The site on this target, an ACB domain-containing protein from a flowering plant, poses a mixed chemical problem: a loop bearing two phenylalanines adjoins helices that combine small nonpolar side chains with polar and charged ones. A binder must cover the greasy surface without stranding polar groups. All structures and binding changes described here are computed predictions, not laboratory measurements.

Target sequence: MGLQEEFEEHAEKAKTLPDSTTNENKLILYGLYKQATVGDVNTGRPGFFDPKGKAKWDAWKAVEGKSKEEAMTDYITKVKQLLEEAAASTS

Starting binder, 78 residues: SSEELRELLREILELLREVLSREEAREFMREFRERLRRLRERGASEEEIRAFYEYARAILRAMMEFRGGYAELFRYFQ

The predicted pose of the binder on its target:
């Protein structure tokens, strides 16, 4: 299985993460996903009255400079980690 | 009433001084004034204007509580 295909597989798996998944971890996945699919942040930072958008943008900015391949690998690793943690908390 | 809005503004300005750098406070107020202008142009009611002032205050209080951690703010504005 190639990197792109594995990335897409884990993006689907990430949809099964429980609602108890922290906002911090959701934002980490969002930033890596944007870096993997778009590359470096290419929009202006949202303003003070869009705090959700600001948090998303900051998460994407935080991974600026990673290659798309590095972002895919990091994304896959993080999804696997979160799924393992979620499975452990239900047992 | 205009007195309630003046009191809310006073609280916002106090929070700005405690939470934001001088540059950030200027940016916050620019955005605040622009959004307020748009609300008035759309014919916003006195209640809607008050709610906007309260929302501005809530944003600043959340930033103070979380020490500038924007990720923490995410859960309050879902």
């Amino acid at each position: 299985m190639g990197l792109q295909e594995e990335f897409e597989e884990h993006a689907e798996k990430a949809k099964t993460l429980p609602d108890s998944t922290t906002n911090e971890n959701k934002l980490i996945l969002y930033g890596l996903y944007k870096q993997a699919t778009v590359g470096d942040v290419n929009t202006g930072r949202p303003g003070f009255f869009d705090p959700k958008g600001k948090a998303k943008w900051d998460a994407w900015k935080a991974v600026e400079g990673k290659s798309k391949e590095e972002a895919m690998t990091d994304y896959i690793t993080k999804v696997k980690q979160l799924l393992e943690e979620a499975a452990a908390s239900t047992s | 009433s205009s007195e309630e809005l003046r009191e809310l503004l006073r609280e916002i300005l106090e929070l700005l001084r405690e939470v934001l750098s001088r540059e950030e406070a200027r940016e916050f107020m620019r955005e605040f004034r622009e959004r307020l202008r748009r609300l008035r142009e759309r014919g916003a009611s006195e209640e809607e204007i008050r709610a906007f002032y309260e929302y501005a205050r809530a944003i600043l209080r959340a930033m103070m509580e979380f020490r500038g951690g924007y990720a923490e703010l995410f859960r309050y504005f879902q």

Initially, binder helices 2 and 3 surround target loop residues F48 and F49, while helix 4 lies against the target's helices. Each step mutates the incumbent, the best design so far. Mutated positions always belong to the binder.

## Step 1

Against the starting design, E31->Q, G69->N, L73->I and F74->W are predicted to give a better binder, and all are carried forward. On helix 4, W74 keeps the phenylalanine's contacts with target N23, L27, K52 and A55 but not K56, and I73 newly reaches target P51. Q31 retains a hydrogen bond to the target F48 backbone, while N69 makes no steady contact. Added nonpolar surface on helix 4 may explain the gain, although no mutation is isolated.

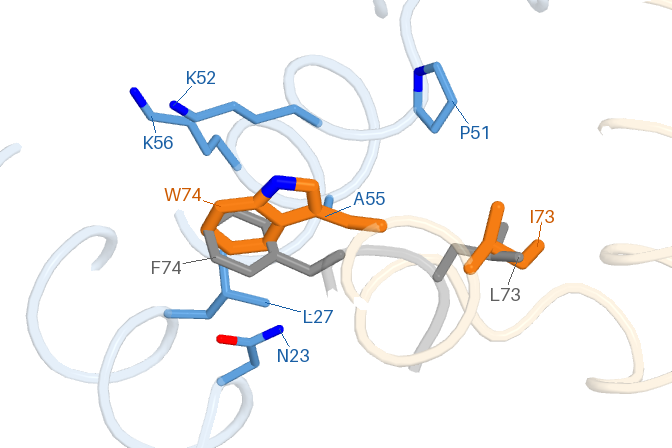
F74->W and L73->I near target N23, L27, P51, K52, A55 and K56, with old side chains gray, new ones orange and target residues blue. Only one of the repeated predictions is pictured each time, with dashes for its possible hydrogen bonds; the text counts only contacts that most of the models share.

## Step 2

With R67->G and E72->K applied, predicted binding is roughly maintained, and the incumbent stays. Loop position 67 has no steady contact in either form. K72 only grazes target E24, so the charge reversal apparently yields no useful salt bridge.

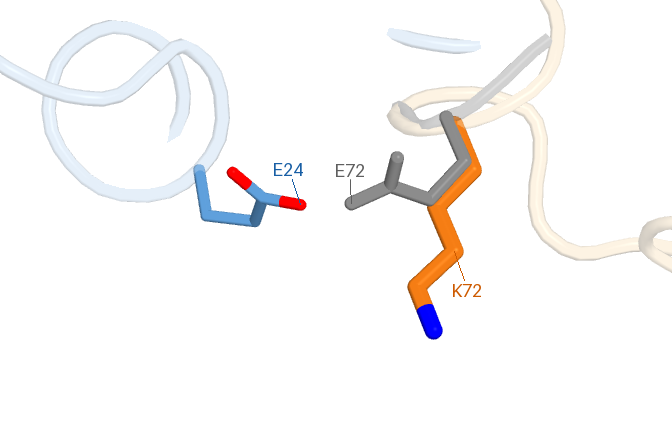
E72->K beside target E24.

## Step 3

If the binder acquires A56->G, E72->K and R75->Q, the complex is expected to be about as stable as before, and none is retained. Removing the methyl group at 56, on helix 3, loosens contact with target F49. Position 72 remains off the interface, and Q75 brushes target N23 as the arginine does.

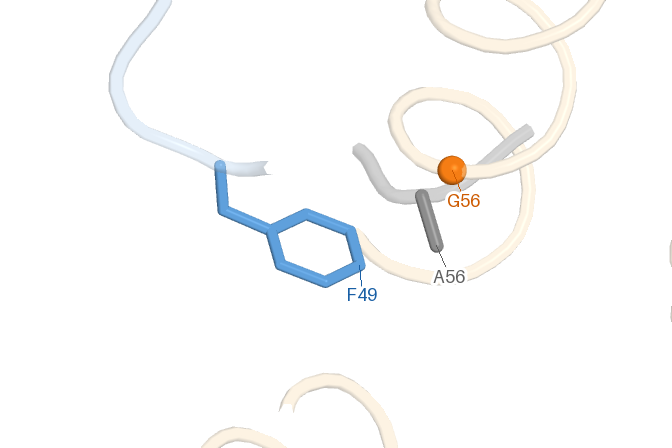
A56->G beside target F49.

## Step 4

The F32->Y, I59->F variant is predicted to bind far less tightly than the incumbent and is discarded. Both original residues pack against target F49, from helices 2 and 3. The variant has no reliable modelled placement; plausibly, an added hydroxyl and a bulkier ring disrupt the pocket around F49.

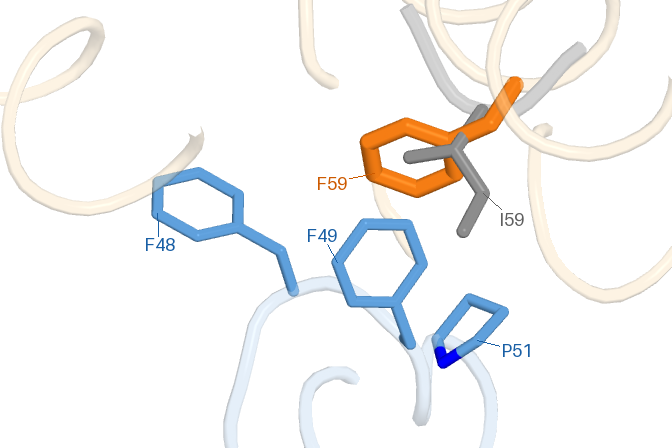
I59->F near target F48, F49 and P51.

## Step 5

Against the incumbent, Y55->W, F77->W and Q78->K are predicted to give a poorer binder and are dropped. W55 still meets target F49 but loses the tyrosine's hydrogen bond to its backbone. W77 touches target K52 as well as P51, and K78 makes no steady contact. Larger rings apparently do not guarantee a better fit.

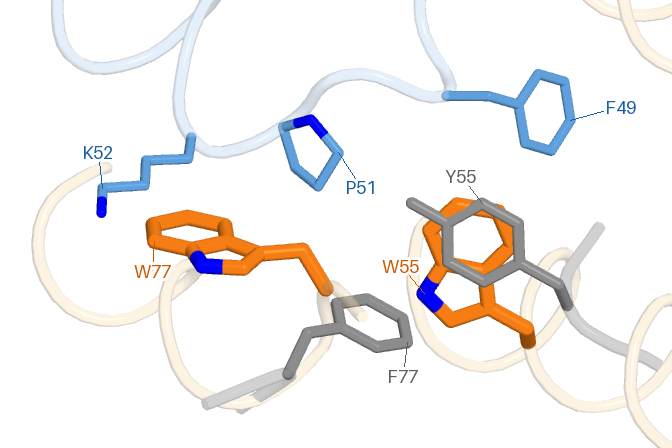
Y55->W and F77->W near target F49, P51 and K52.

## Step 6

With F32->Y, R35->V, Y55->W and Q78->G applied, modelled binding is reduced, so the incumbent stands. Y32 and W55 remain against target F49, but the hydrogen bond from 55 is again absent. The short V35 scarcely reaches the ring that the long arginine covers, suggesting a less complete enclosure. G78 only skims target K52.

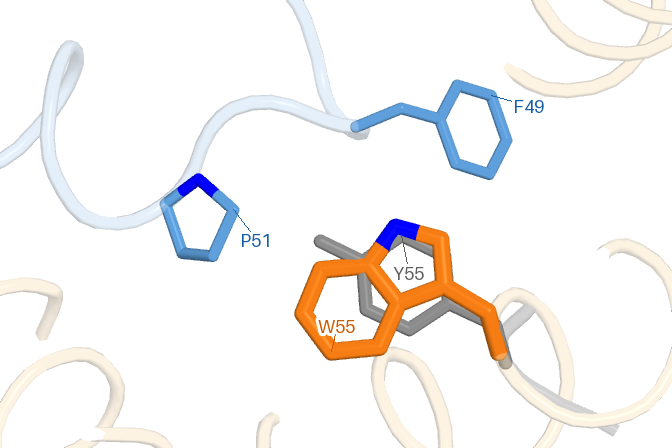
Y55->W near target F49 and P51.

## Step 7

If the binder acquires R67->G, R75->Q and F77->L, the complex is expected to be more stable, and this becomes the incumbent. Q75 now hydrogen-bonds to target N23, amide to amide, and L77 preserves packing on target P51. G67 makes no steady contact. Because the mutations at 67 and 75 appear in earlier neutral steps, leucine or the combination may be responsible. Binder Y55 loses its hydrogen bond here, so that bond seems dispensable.

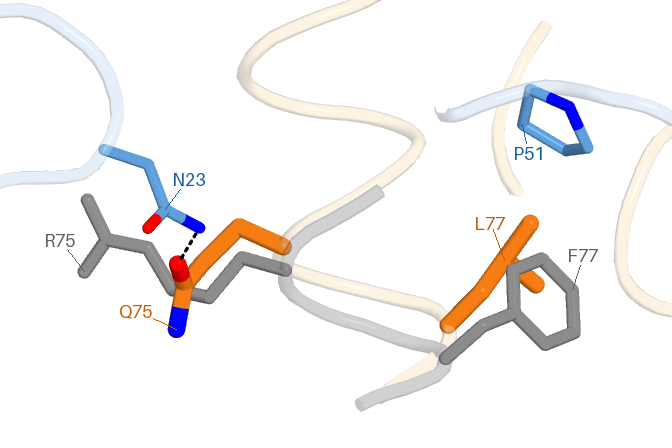
F77->L and R75->Q near target N23 and P51.

## Step 8

The A56->H, I59->N, A71->E variant is predicted to bind far less tightly and is set aside. No dependable complex emerges. In the incumbent, A56 and I59 line the pocket for target F49, and A71 lies close to target L27 and A55. Larger or more polar side chains probably suit these nonpolar surroundings poorly.

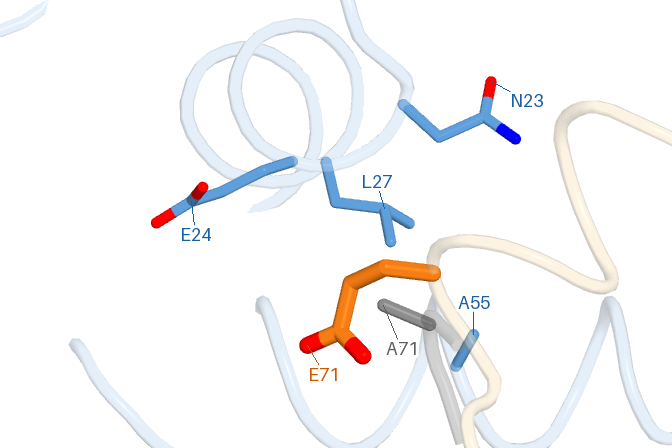
A71->E near target N23, E24, L27 and A55.

## Step 9

Against the incumbent, I59->Y and Q78->Y are predicted to give a much poorer binder, and neither is kept. Y59 gains a hydrogen bond to the target F48 backbone but gives up target P51, while binder R35, A56 and M63 lose their contacts with the loop. Y78 has no steady partner. The bulky ring at 59 seems to unseat its neighbours, a cost that one hydrogen bond does not repay.

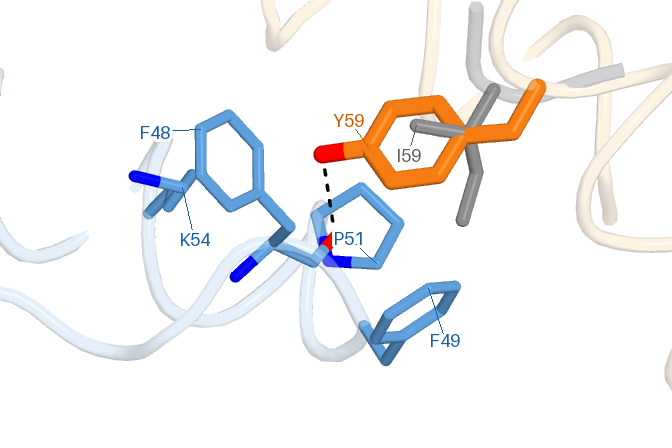
I59->Y near target F48, F49, P51 and K54.

## Step 10

With Q31->E and E54->R applied, predicted binding is essentially maintained, and the incumbent stays. Glutamate, like glutamine, hydrogen-bonds to the target F48 backbone, suggesting that a side-chain oxygen matters more than charge. Binder position 54 stays clear of the target.

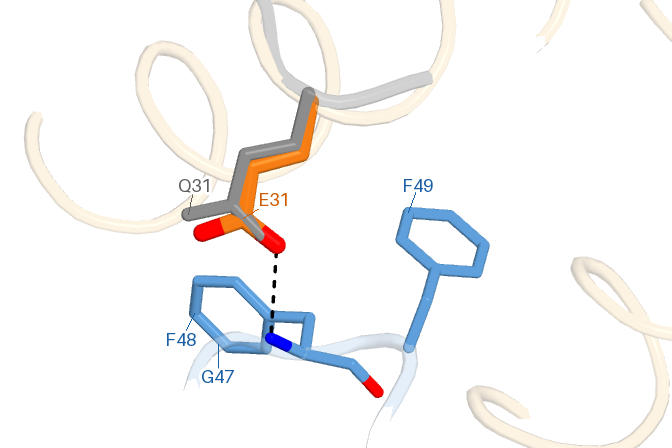
Q31->E near target G47, F48 and F49.

## Step 11

If the binder acquires Y70->W and E72->K, the complex is expected to be more stable, and both are carried forward. W70 keeps target P51, K54 and A55 and exchanges R45 for F48, so its broad indole bridges loop and helix. Since K72 makes no steady contact and appears in two neutral steps, tryptophan is the likelier cause.

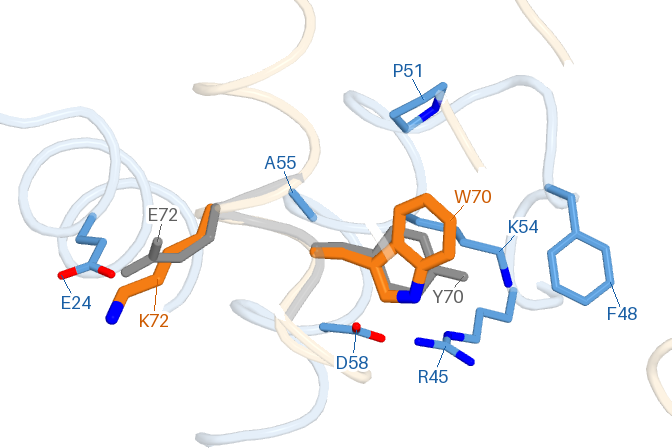
Y70->W and E72->K near target E24, R45, F48, P51, K54, A55 and D58.

## Step 12

The F28->I, W70->I variant is predicted to bind far less tightly and is discarded. On helix 2, I28 still touches target F48 and F49, but I70 no longer reaches F48, and neighbouring contacts rearrange. Branched aliphatic chains probably cover this surface less well than flat rings, though the two effects cannot be separated.

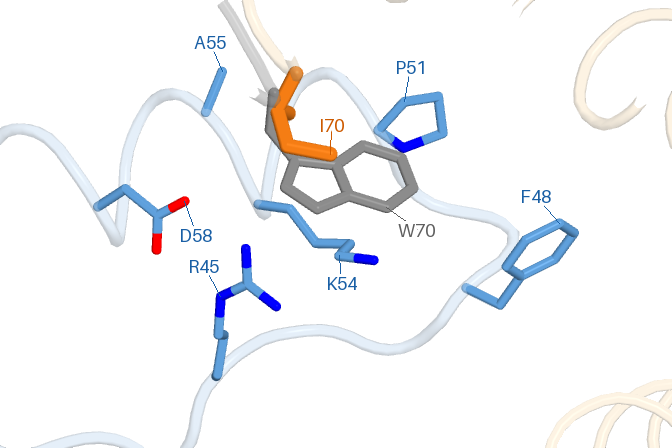
W70->I near target R45, F48, P51, K54, A55 and D58.

## Step 13

Against the incumbent, L20->Y, Q31->M, F32->T and L77->F are predicted to give a much poorer binder and are dropped. The variant cannot be placed with confidence. Methionine lacks the oxygen for the hydrogen bond at 31, and threonine removes a ring beside target F49. The other mutations add bulk near target F48 and P51, and any of the four could contribute.

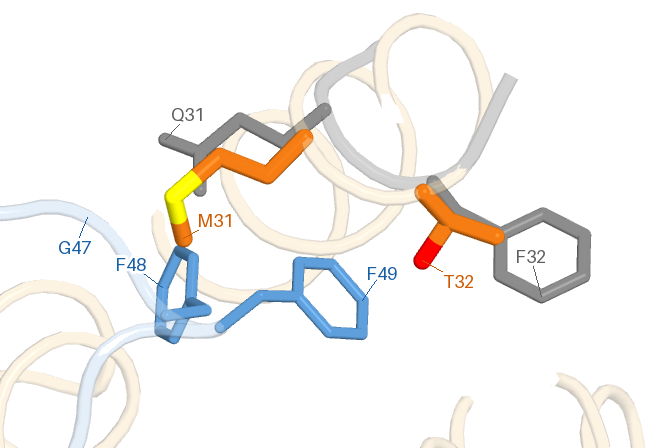
Q31->M and F32->T near target G47, F48 and F49, with the variant laid onto the earlier design's pose.

## Step 14

With E24->W and Q31->L applied, modelled binding is reduced, and the incumbent stands. Binder position 24 only grazes target F48 in either form. L31 packs against F48 but cannot hydrogen-bond to its backbone and loses target F49, which suggests that nonpolar contact cannot replace this polar anchor.

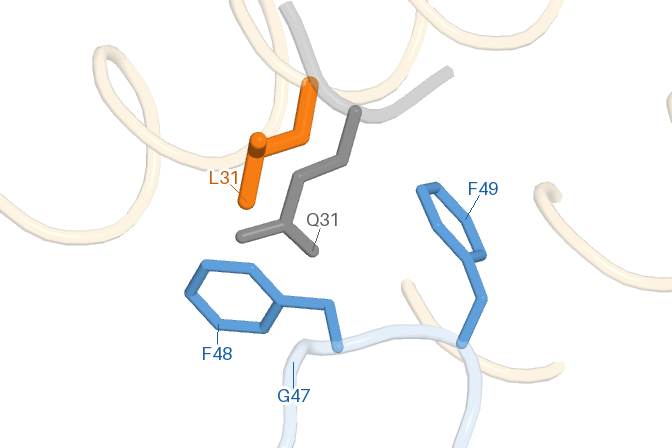
Q31->L near target G47, F48 and F49.

## Step 15

If the binder acquires F32->Y and L77->H, the complex is expected to be far less stable, so neither is retained. Y32 still meets target F49, but H77 leaves target P51, and the hydrogen bond from binder Q75 to target N23 disappears. Both mutations add polarity at nonpolar contacts, a plausible source of the loss.

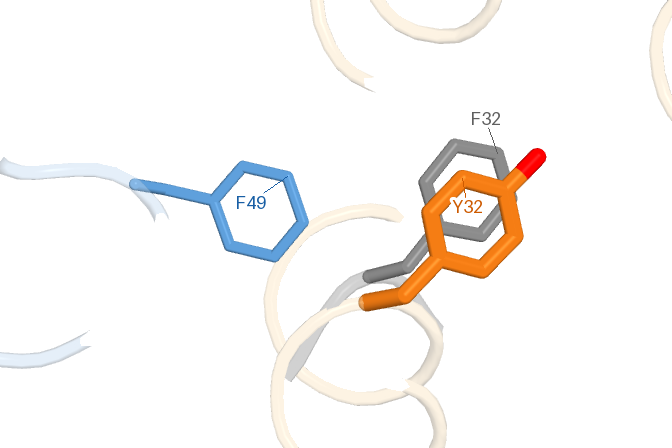
F32->Y beside target F49.

## Step 16

The L13->R, Y55->R, W70->Y variant is predicted to bind less tightly and is set aside. R55 only skims target F49 and P51, which the tyrosine covers, and Y70 falls short of target F48. Position 13, on helix 1, stays off the interface. Reduced aromatic coverage is the likely explanation.

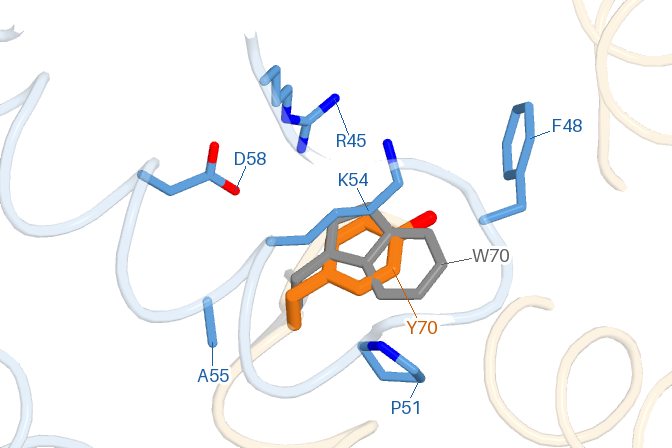
W70->Y near target R45, F48, P51, K54, A55 and D58.

## Step 17

Against the incumbent, A71->V and K72->S are predicted to leave binding about unchanged and are not adopted. V71 packs against target N23, E24 and L27, but binder W74 loses target L27 and A55, so the changes may cancel. S72 makes no steady contact.

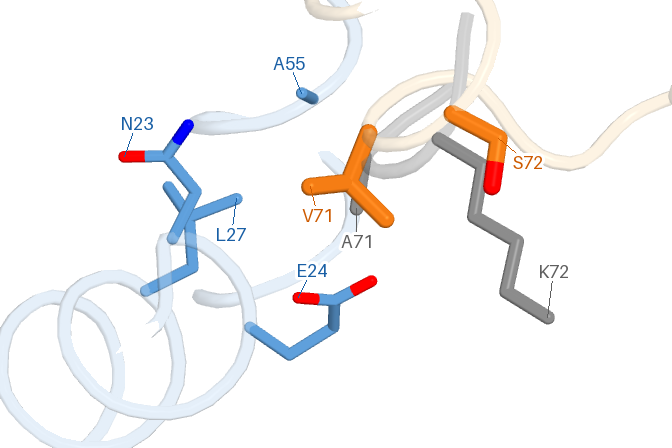
A71->V and K72->S near target N23, E24, L27 and A55.

## Final design and site preferences

The best design is that of step 11, which also carries the mutations of steps 1 and 7. Its modelled interface is confident, and it is predicted to bind far better than the start.

Final binder: SSEELRELLREILELLREVLSREEAREFMRQFRERLRRLRERGASEEEIRAFYEYARAILRAMMEFGGNWAKIWQYLQ

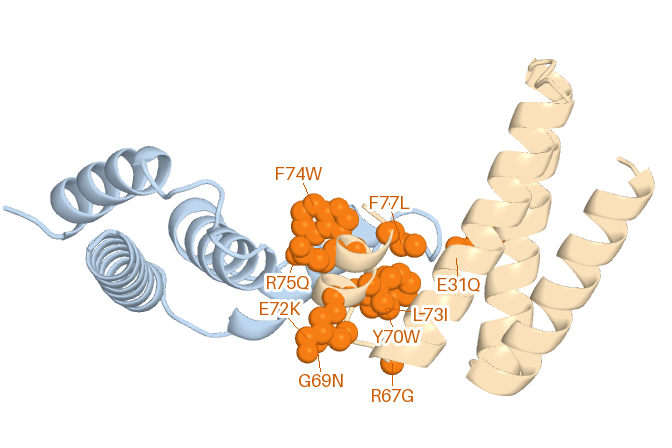
The final complex, with the target pale blue, the binder pale orange and side chains that differ from the start as orange spheres.

The predictions favor a close, largely nonpolar enclosure of target F48 and F49, built from binder E27, F28, F32, R35, F52, Y55, A56, I59 and M63. Glutamine or glutamate at 31 supplies a hydrogen bond to the loop's backbone. On helix 4, they favor tryptophans at 70 and 74, spanning target F48, P51 and the helical surface, with leucine at 77 against target P51 and glutamine at 75 paired with target N23. Binder positions 54, 72 and, as glycine, 67 appear tolerant of change.

Since mutations come in groups, the cautions are inferences: avoid aromatic or polar replacements for I59, polar groups at 32, nonpolar residues at 31, tryptophan or arginine at 55, smaller side chains at 70 and rings at 77.